The target is Immunity protein 50, from Gammaproteobacteria: MDIFKGIDFNDSFVLGWSSNATEITFKIEASIWPDSPHYLNPKPDEYTCYRICEIQFADFTSYSGLAEKSSVKPNKDINGSFDYGNIDSLIKTNQGFKVVGEFGNLEVINGKVQLKIYT

The starting design is an 82-residue minibinder: MSIEDFMDEVEREFEARLREISGRPPREQSLASQAFKAAARARLIAFMAARGEPEEVTDRVYRVLFRRLRRVQRRVPRPPAQ

Here is the predicted structure of the unmutated complex.
């Protein structure tokens, strides 16, 4: 999927997620390679471009396999920040999408996916 | 070698790599650091497979390792932007 060009899901950090009958949203700190249209020079204390973004699934028929955020223990960094690991994979399937990580093995039937980069 | 020894070695190599590239333009630094991390992921997968470790354990070690590698980035001084 071209909207994710240069986004390295394996090197990214999941900050949280939410879901309801019409939308599933992941908030992530995305690791972005220099060949991405979303690339910005890294912060002074980093060598990798990380940007906060949201990945949203909508217009789907149904979904399954997503854990409640309260049931998943976050990982604590020494600076006090939290994350829920990385996205192991995000792929388009014949039936929709599959997203795998500590948040579960999410399967989305039909629908669309959008990427929103925070400035 | 233990899993901890493997992670320590990768962390030391990453720190050395960052010091080597710290004077380069930011785009080159980002490319080099991300290429190192991609190679480190492949090395970890091979190392864990050789030990007979299940994929789930490898995924957990990967998350720990990459948090450590991100912390290394914060510790290696970069020259002032000039």
């Amino acid at each position: 999927m071209d909207i994710f060009k240069g986004i390295d899901f394996n090197d990214s950090f999941v900050l949280g997620w939410s879901s309801n009958a019409t939308e599933i949203t992941f908030k992530i700190e995305a690791s972005i390679w220099p060949d991405s249209p979303h690339y910005l020079n890294p912060k002074p204390d980093e060598y990798t471009c990380y940007r906060i973004c949201e990945i949203q699934f909508a217009d789907f028929t149904s979904y399954s396999g997503l854990a409640e955020k309260s049931s998943v223990k976050p990982n604590k960094d020494i600076n006090g920040s939290f994350d829920y690991g990385n996205i192991d994979s995000l792929i388009k399937t014949n039936q929709g999408f599959k997203v795998v990580g500590e948040f579960g093995n999410l399967e989305v039937i039909n629908g669309k996916v959008q990427l929103k980069i925070y400035t | 070698m233990s899993i901890e020894d493997f992670m320590d070695e990768v962390e030391r190599e990453f720190e050395a790599r960052l010091r080597e590239i710290s004077g380069r333009p930011p785009r080159e630094q980002s490319l080099a650091s991300q290429a190192f991390k991609a190679a480190a992921r492949a090395r970890l997968i091979a190392f864990m497979a050789a030990r007979g470790e299940p994929e789930e354990v490898t995924d957990r070690v990967y998350r720990v390792l990459f948090r450590r590698l991100r912390r290394v980035q914060r510790r290696v001084p970069r020259p002032p932007a000039q």

The site combines aromatic side chains, notably the target's W33 and Y47, with acidic ones such as D11, E29, E46, D83, D88 and E102. The binder's first helix leans on target Y47, its second runs past W33 and T48, and its third presents arginines to the acids. Everything said here about structures and binding comes from computed predictions, not measurements.

Each step mutates the working design, meaning the best binder so far.

## Step 1

Problem: Do R27Y, Q34W and R70Y make the binder bind better?

Solution: No, predicted binding is far worse, and the starting design stays. Originally, R27 and Q34 hydrogen-bond to the target's P34 backbone and S31, respectively, while R70 forms salt bridges with target E29 and E46. The variant cannot be placed reliably, so lost charge pairing and crowding by the rings are only plausible causes.

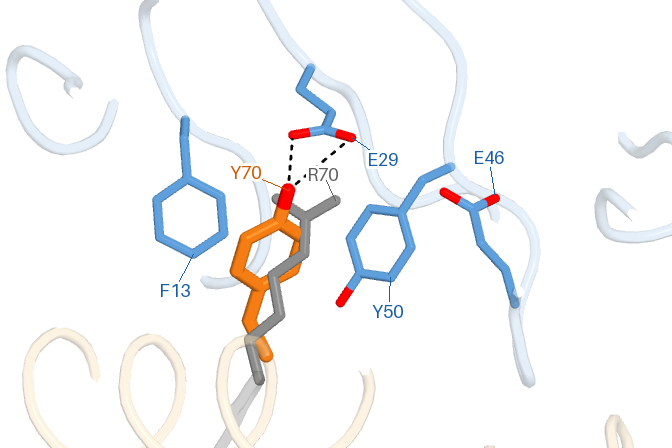
R70Y beside target F13, E29, E46 and Y50, with the old side chain gray, the new one orange and target residues blue. Dashes in these pictures mark polar contacts in a single prediction; the text counts only contacts that most of the models share.

## Step 2

Problem: How would you describe the impact of S33Q, R41T and V76F?

Solution: Strongly negative, the prediction says, so none is kept. The small S33 hydrogen-bonds to target T48 and the Y47 backbone, R41 rests on target N10, and V76 grazes target Y47. Glutamine may be too long to replace serine, but there is no dependable model of the new complex to check.

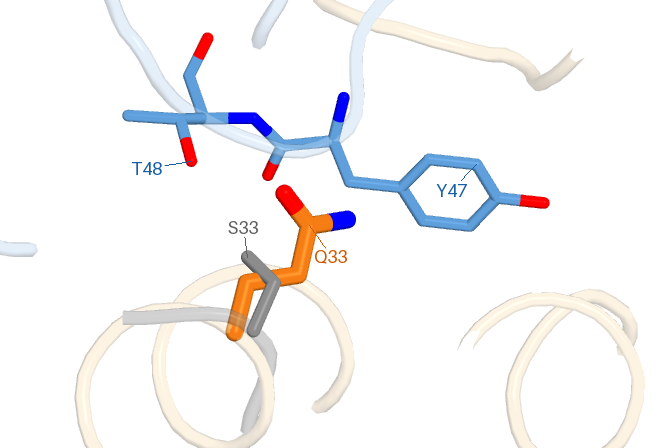
S33Q, overlaid on the earlier pose, near target Y47 and T48.

## Step 3

Problem: Does P26L leave binding better or worse than in the working design?

Solution: Better, as modelled, and L26 is carried forward. Both proline and leucine lie against target N41, so the contacts do not explain the gain. Leucine may simply suit this part of the second helix better.

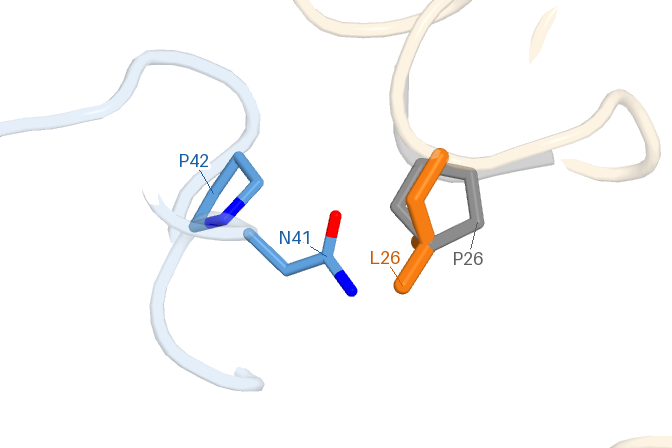
P26L beside target N41 and P42.

## Step 4

Problem: Would K37M, F66R and R78P disrupt binding?

Solution: No, they enhance predicted binding, and all three are adopted. M37 gives up lysine's salt bridge to target D11 and hydrogen bonds to T48 and Y50. However, R66 now pairs with that aspartate, which F66 only touched, and bonds to the target's S12 backbone. P78 trades backbone hydrogen bonds for packing against target D45, E46 and Y47. The new arginine may compensate for the lost lysine.

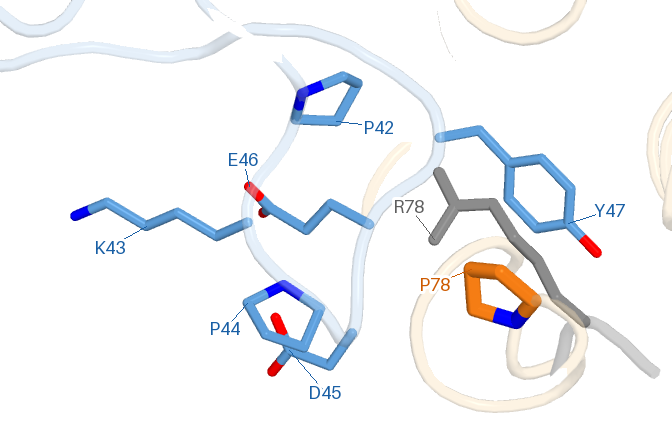
R78P along the target loop from P42 to Y47.

## Step 5

Problem: Do A35G, R63L and R67K improve binding?

Solution: No, computed binding drops sharply, and they are discarded. In the working design, R63 pairs with target E102, R67 pairs with target D77 and D83, and A35 skims target W33. No trustworthy bound arrangement emerges for the variant. Leucine removes a charge, lysine offers fewer hydrogen bonds than arginine, and glycine can loosen a helix; any of these could contribute.

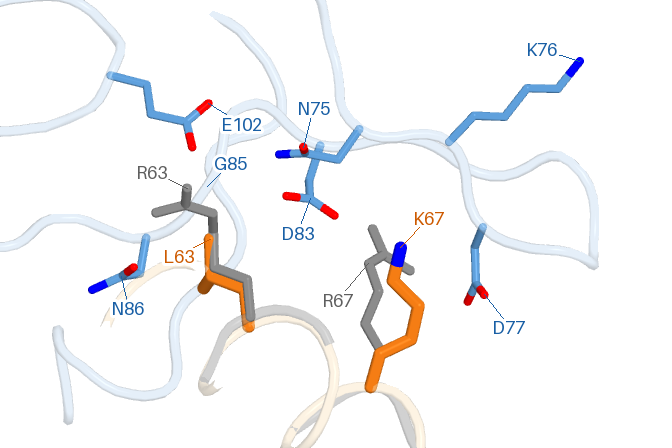
R67K and R63L, overlaid on the earlier pose, near target D77, D83 and E102.

## Step 6

Problem: What impact do L26G, Q34M and R74L have on binding?

Solution: A negative one in the prediction, so the working design stands. G26 loses leucine's packing against target N41. M34 still lies against target W33 and T48 but lacks glutamine's hydrogen bonds to S31 and the I32 backbone. L74 drops a salt bridge to target E46. Methionine's wider packing apparently cannot cover the combined losses.

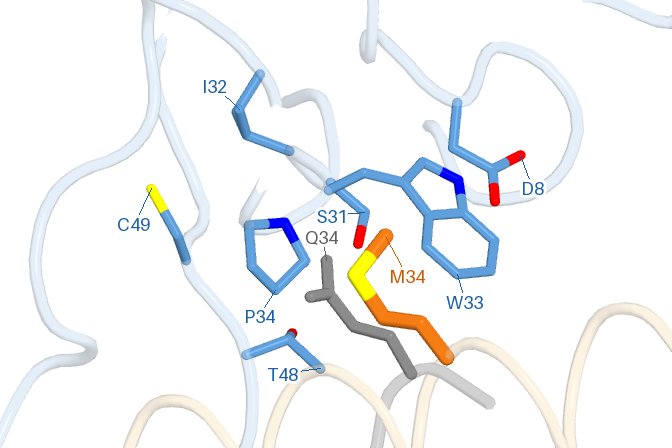
Q34M among target D8, S31, I32, W33 and T48.

## Step 7

Problem: Is binding better or worse with L18W, Y62K and V76F?

Solution: Much worse by prediction, and the set is dropped. Beforehand, L18 and V76 both contact target Y47, while Y62 rests on target N10 and bonds to its backbone. The variant's placement is uncertain. Larger rings might crowd target Y47, or binder position 62 might miss its aromatic side chain.

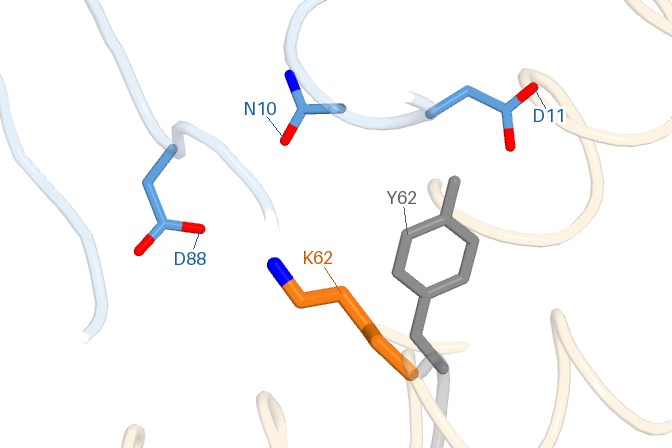
Y62K near target N10, D11 and D88.

## Step 8

Problem: Would L26G, R27W and Q73M disrupt binding?

Solution: Yes, modelled binding weakens, so none is retained. G26 again makes only glancing contacts. W27 lies against target Y39, giving up arginine's hydrogen bond to the target's P34 backbone. M73 touches target Y47 and Y50 but loses glutamine's hydrogen bonds to Y47 and T48. Packing may be a poor substitute for these bonds, though the glycine could also be responsible.

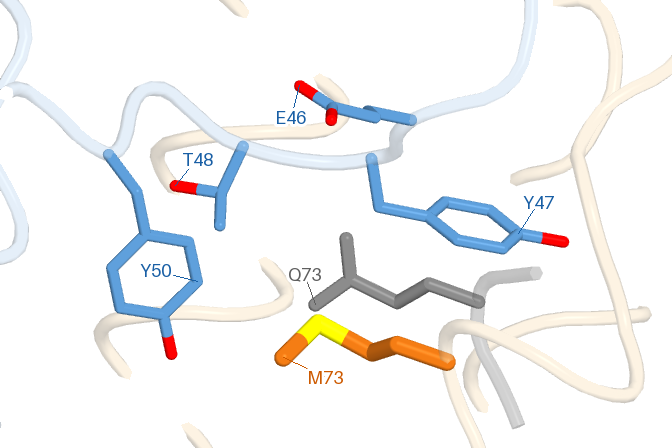
Q73M beside target E46, Y47, T48 and Y50.

## Step 9

Problem: Do Q34E, A35R and A46E strengthen binding?

Solution: No, it is predicted to be far weaker, and the working design is unchanged. Q34 hydrogen-bonds to target S31 and the I32 backbone, whereas the two alanines make little or no contact. The variant has no reliable binding position. Glutamate cannot donate hydrogen bonds as glutamine does, and the acidic target may repel it.

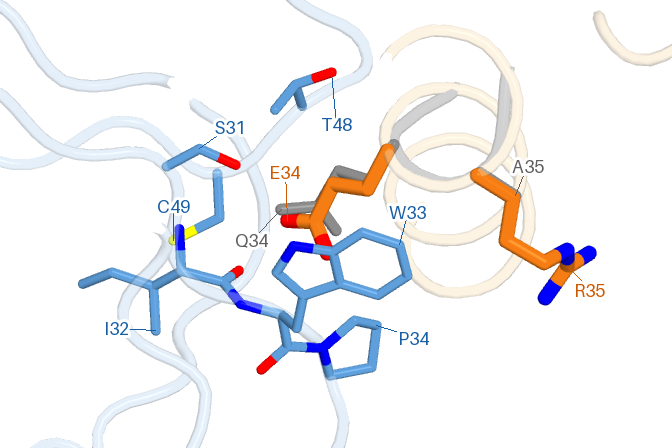
Q34E and A35R, overlaid on the earlier pose, near target S31, I32 and W33.

## Step 10

Problem: How would you describe the effect of M37K, R66Y and P78R?

Solution: Positive, according to the prediction, and all three go forward. K37 recovers its salt bridge to target D11, and R78 its hydrogen bonds to the backbone of target K43, P44 and E46. Y66 surrenders arginine's salt bridge but nestles among target N10, D11, F13 and N86, bonding to the backbone of S12, G85 and N86. The result differs from the step 3 design only by F66Y, so tyrosine appears favorable in that setting.

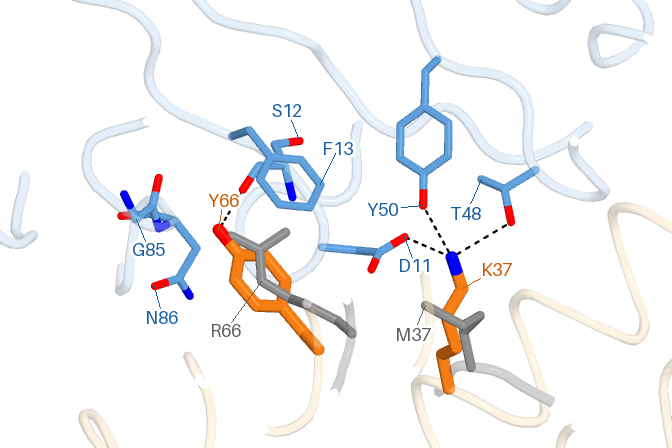
R66Y and M37K among target D11, S12, F13, T48, Y50 and N86.

## Step 11

Problem: Do D59N, Y62W and Y66F leave binding better or worse?

Solution: Better, as computed, and this becomes the working design. D59 sat near the like charge of target D88, against which the neutral N59 now rests. W62 keeps the hydrogen bond to the target's N10 backbone. F66 loses tyrosine's hydrogen bonds but stays against target D11, F13 and N86. Relief of charge repulsion is a reasonable explanation, although D59N is not tested alone.

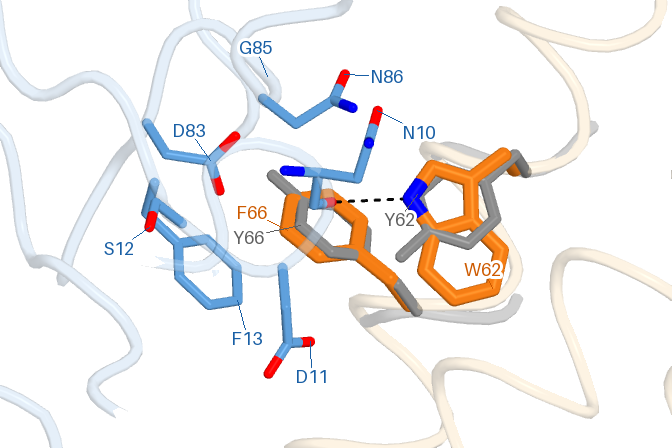
Y66F and Y62W near target N10, D11, F13 and N86.

## Step 12

Problem: Would K37M, R70M and R78W disrupt binding?

Solution: Yes, severely in the prediction, so they are set aside. They remove the charges that pair K37 with target D11 and R70 with target E29 and E46, and replace R78, which bonds to the target's loop backbone. The new contacts cannot be modelled with confidence. K37M was tolerated in step 4, perhaps because R66 took over its salt bridge; here no charge is added in return.

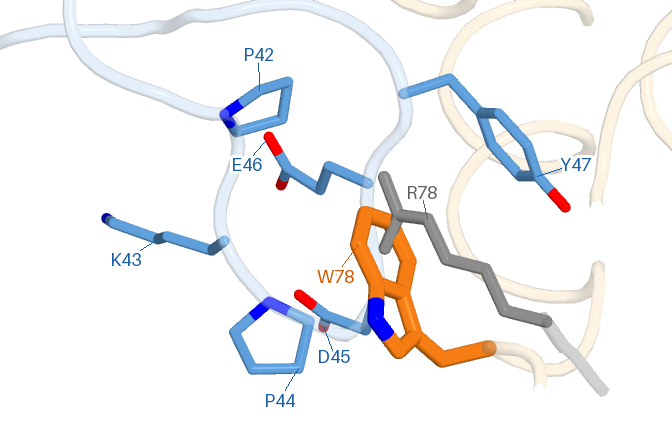
R78W, overlaid on the earlier pose, along target P42 to Y47.

## Step 13

Problem: Do S33A, Q34N and A35E make the binder bind better?

Solution: No, predicted binding stays about the same, and they are not adopted. A33 loses serine's hydrogen bonds to target Y47 and T48. N34 loses those to target S31 and I32 but still lies against W33, as the binder's E35 now does. New hydrogen bonds from binder S30 to target Y39 and the Y47 backbone may offset the losses.

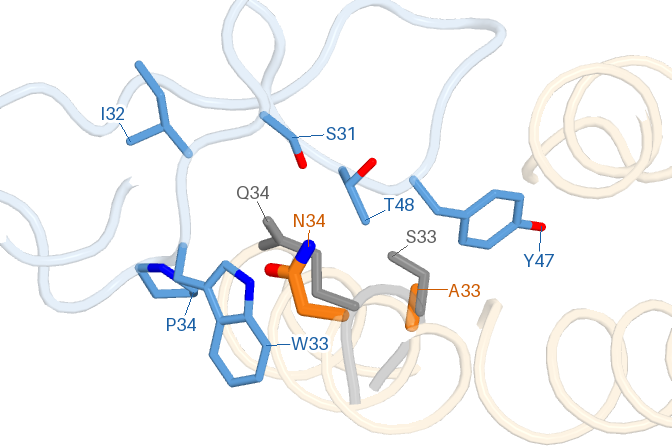
Q34N and S33A near target S31, W33, Y47 and T48.

## Step 14

Problem: What is the impact of S22A, F66R and V76Y?

Solution: Negative, as modelled, so the working design holds. A22 has less contact with target Y47 than serine had, while Y76 preserves the backbone hydrogen bond to it. R66 still touches target F13 and N86 and gains a salt bridge to D11, so the contacts give no clear cause. Unlike in step 4, binder K37 already pairs with that aspartate, and the two positive charges may compete.

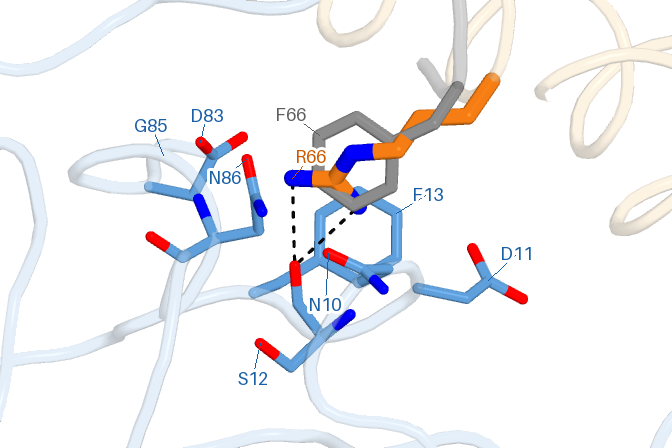
F66R among target D11, S12, F13 and N86.

## Step 15

Problem: Is binding better or worse after S30I, A35W and W62S?

Solution: Far worse, the prediction says, and none is kept. I30 touches target P34, P42 and T48, where serine touched Y39 and P42. W35 presses on target W33, which alanine only brushed, and S62 loses the bond to the target's N10 backbone. Binder I21 and S22 also lose their packing against target Y47, and binder L26 against target N41, suggesting that added bulk shifts the helices.

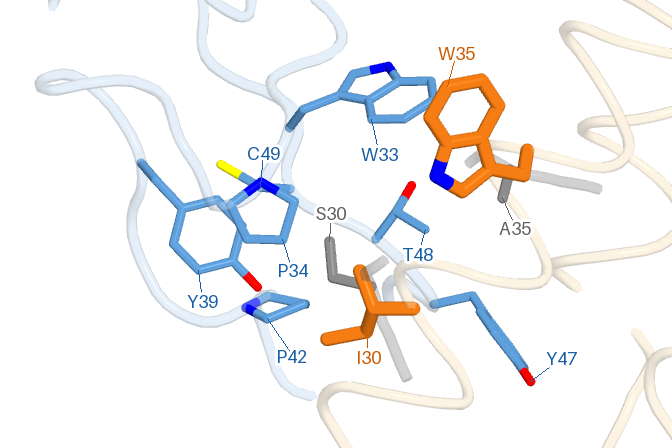
S30I and A35W near target W33, P34, Y39, P42 and T48.

## Step 16

Problem: Would L31I, R63S and R67H disrupt binding?

Solution: Yes, predicted binding is badly disrupted, and the set is rejected. L31 normally rests on target W33 and P34, R63 pairs with target D88 and E102, and R67 with target D83. The variant yields no convincing complex. As in step 5, replacing both arginines probably leaves this acidic patch poorly matched.

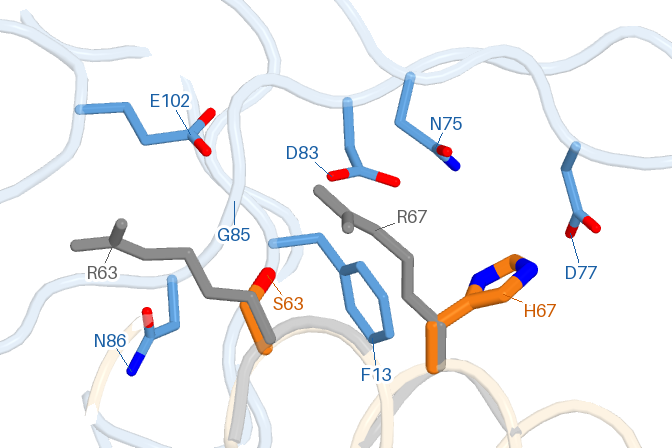
R67H and R63S, overlaid on the earlier pose, near target N75, D83, N86 and E102.

## Step 17

Problem: Does S22A improve binding?

Solution: No, computed binding is about equal, and S22 stays. Alanine rests against target Y47 as serine does, so the hydroxyl seems dispensable. This suggests that the decline in step 14 owes more to F66R, V76Y or both.

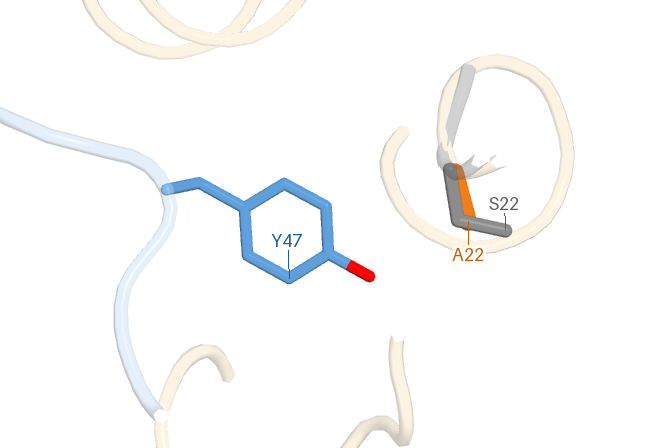
S22A beside target Y47.

## What this target wants

The best design overall comes from step 11: MSIEDFMDEVEREFEARLREISGRPLREQSLASQAFKAAARARLIAFMAARGEPEEVTNRVWRVLFRRLRRVQRRVPRPPAQ

It differs from the start by P26L, D59N and Y62W, and is predicted to bind far better.

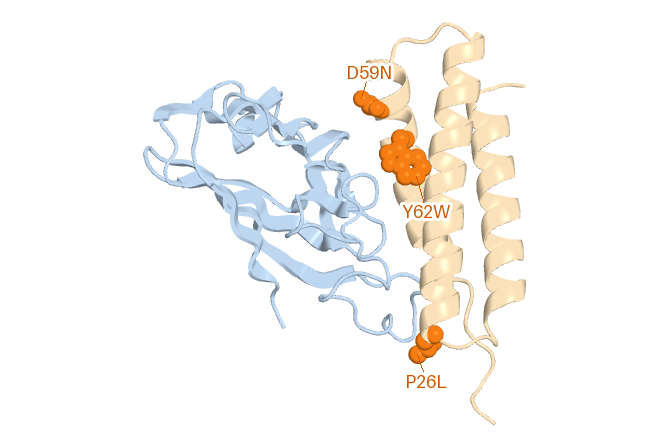
The final complex, with the target pale blue, the binder pale orange and the side chains changed by P26L, D59N and Y62W as orange spheres.

The predictions favor positive side chains facing the target's acids: binder K37 at target D11, R63 at D88 and E102, R67 at D83, and R70 at E29 and E46. Near target D88, they favor a design with neutral asparagine at binder position 59. They also favor leucine at binder position 26 and aromatic rings at 62 and 66, beside the target's N10 to F13 stretch.

Around target W33 and Y47, the favored design combines packing from binder L18, I21 and L31 with small residues at 30 and 33 and hydrogen bonds from R27, Q34, Q73 and R78. There is some latitude, since a variant with A33 and N34 fares about equally.

The predictions disfavor variants that replace the arginines at binder positions 63, 67 and 70, enlarge 30 or 33, put glycine at 26, remove the ring at 62 or add one at 76. These mutations all come in combination with others, so their individual costs remain inferences.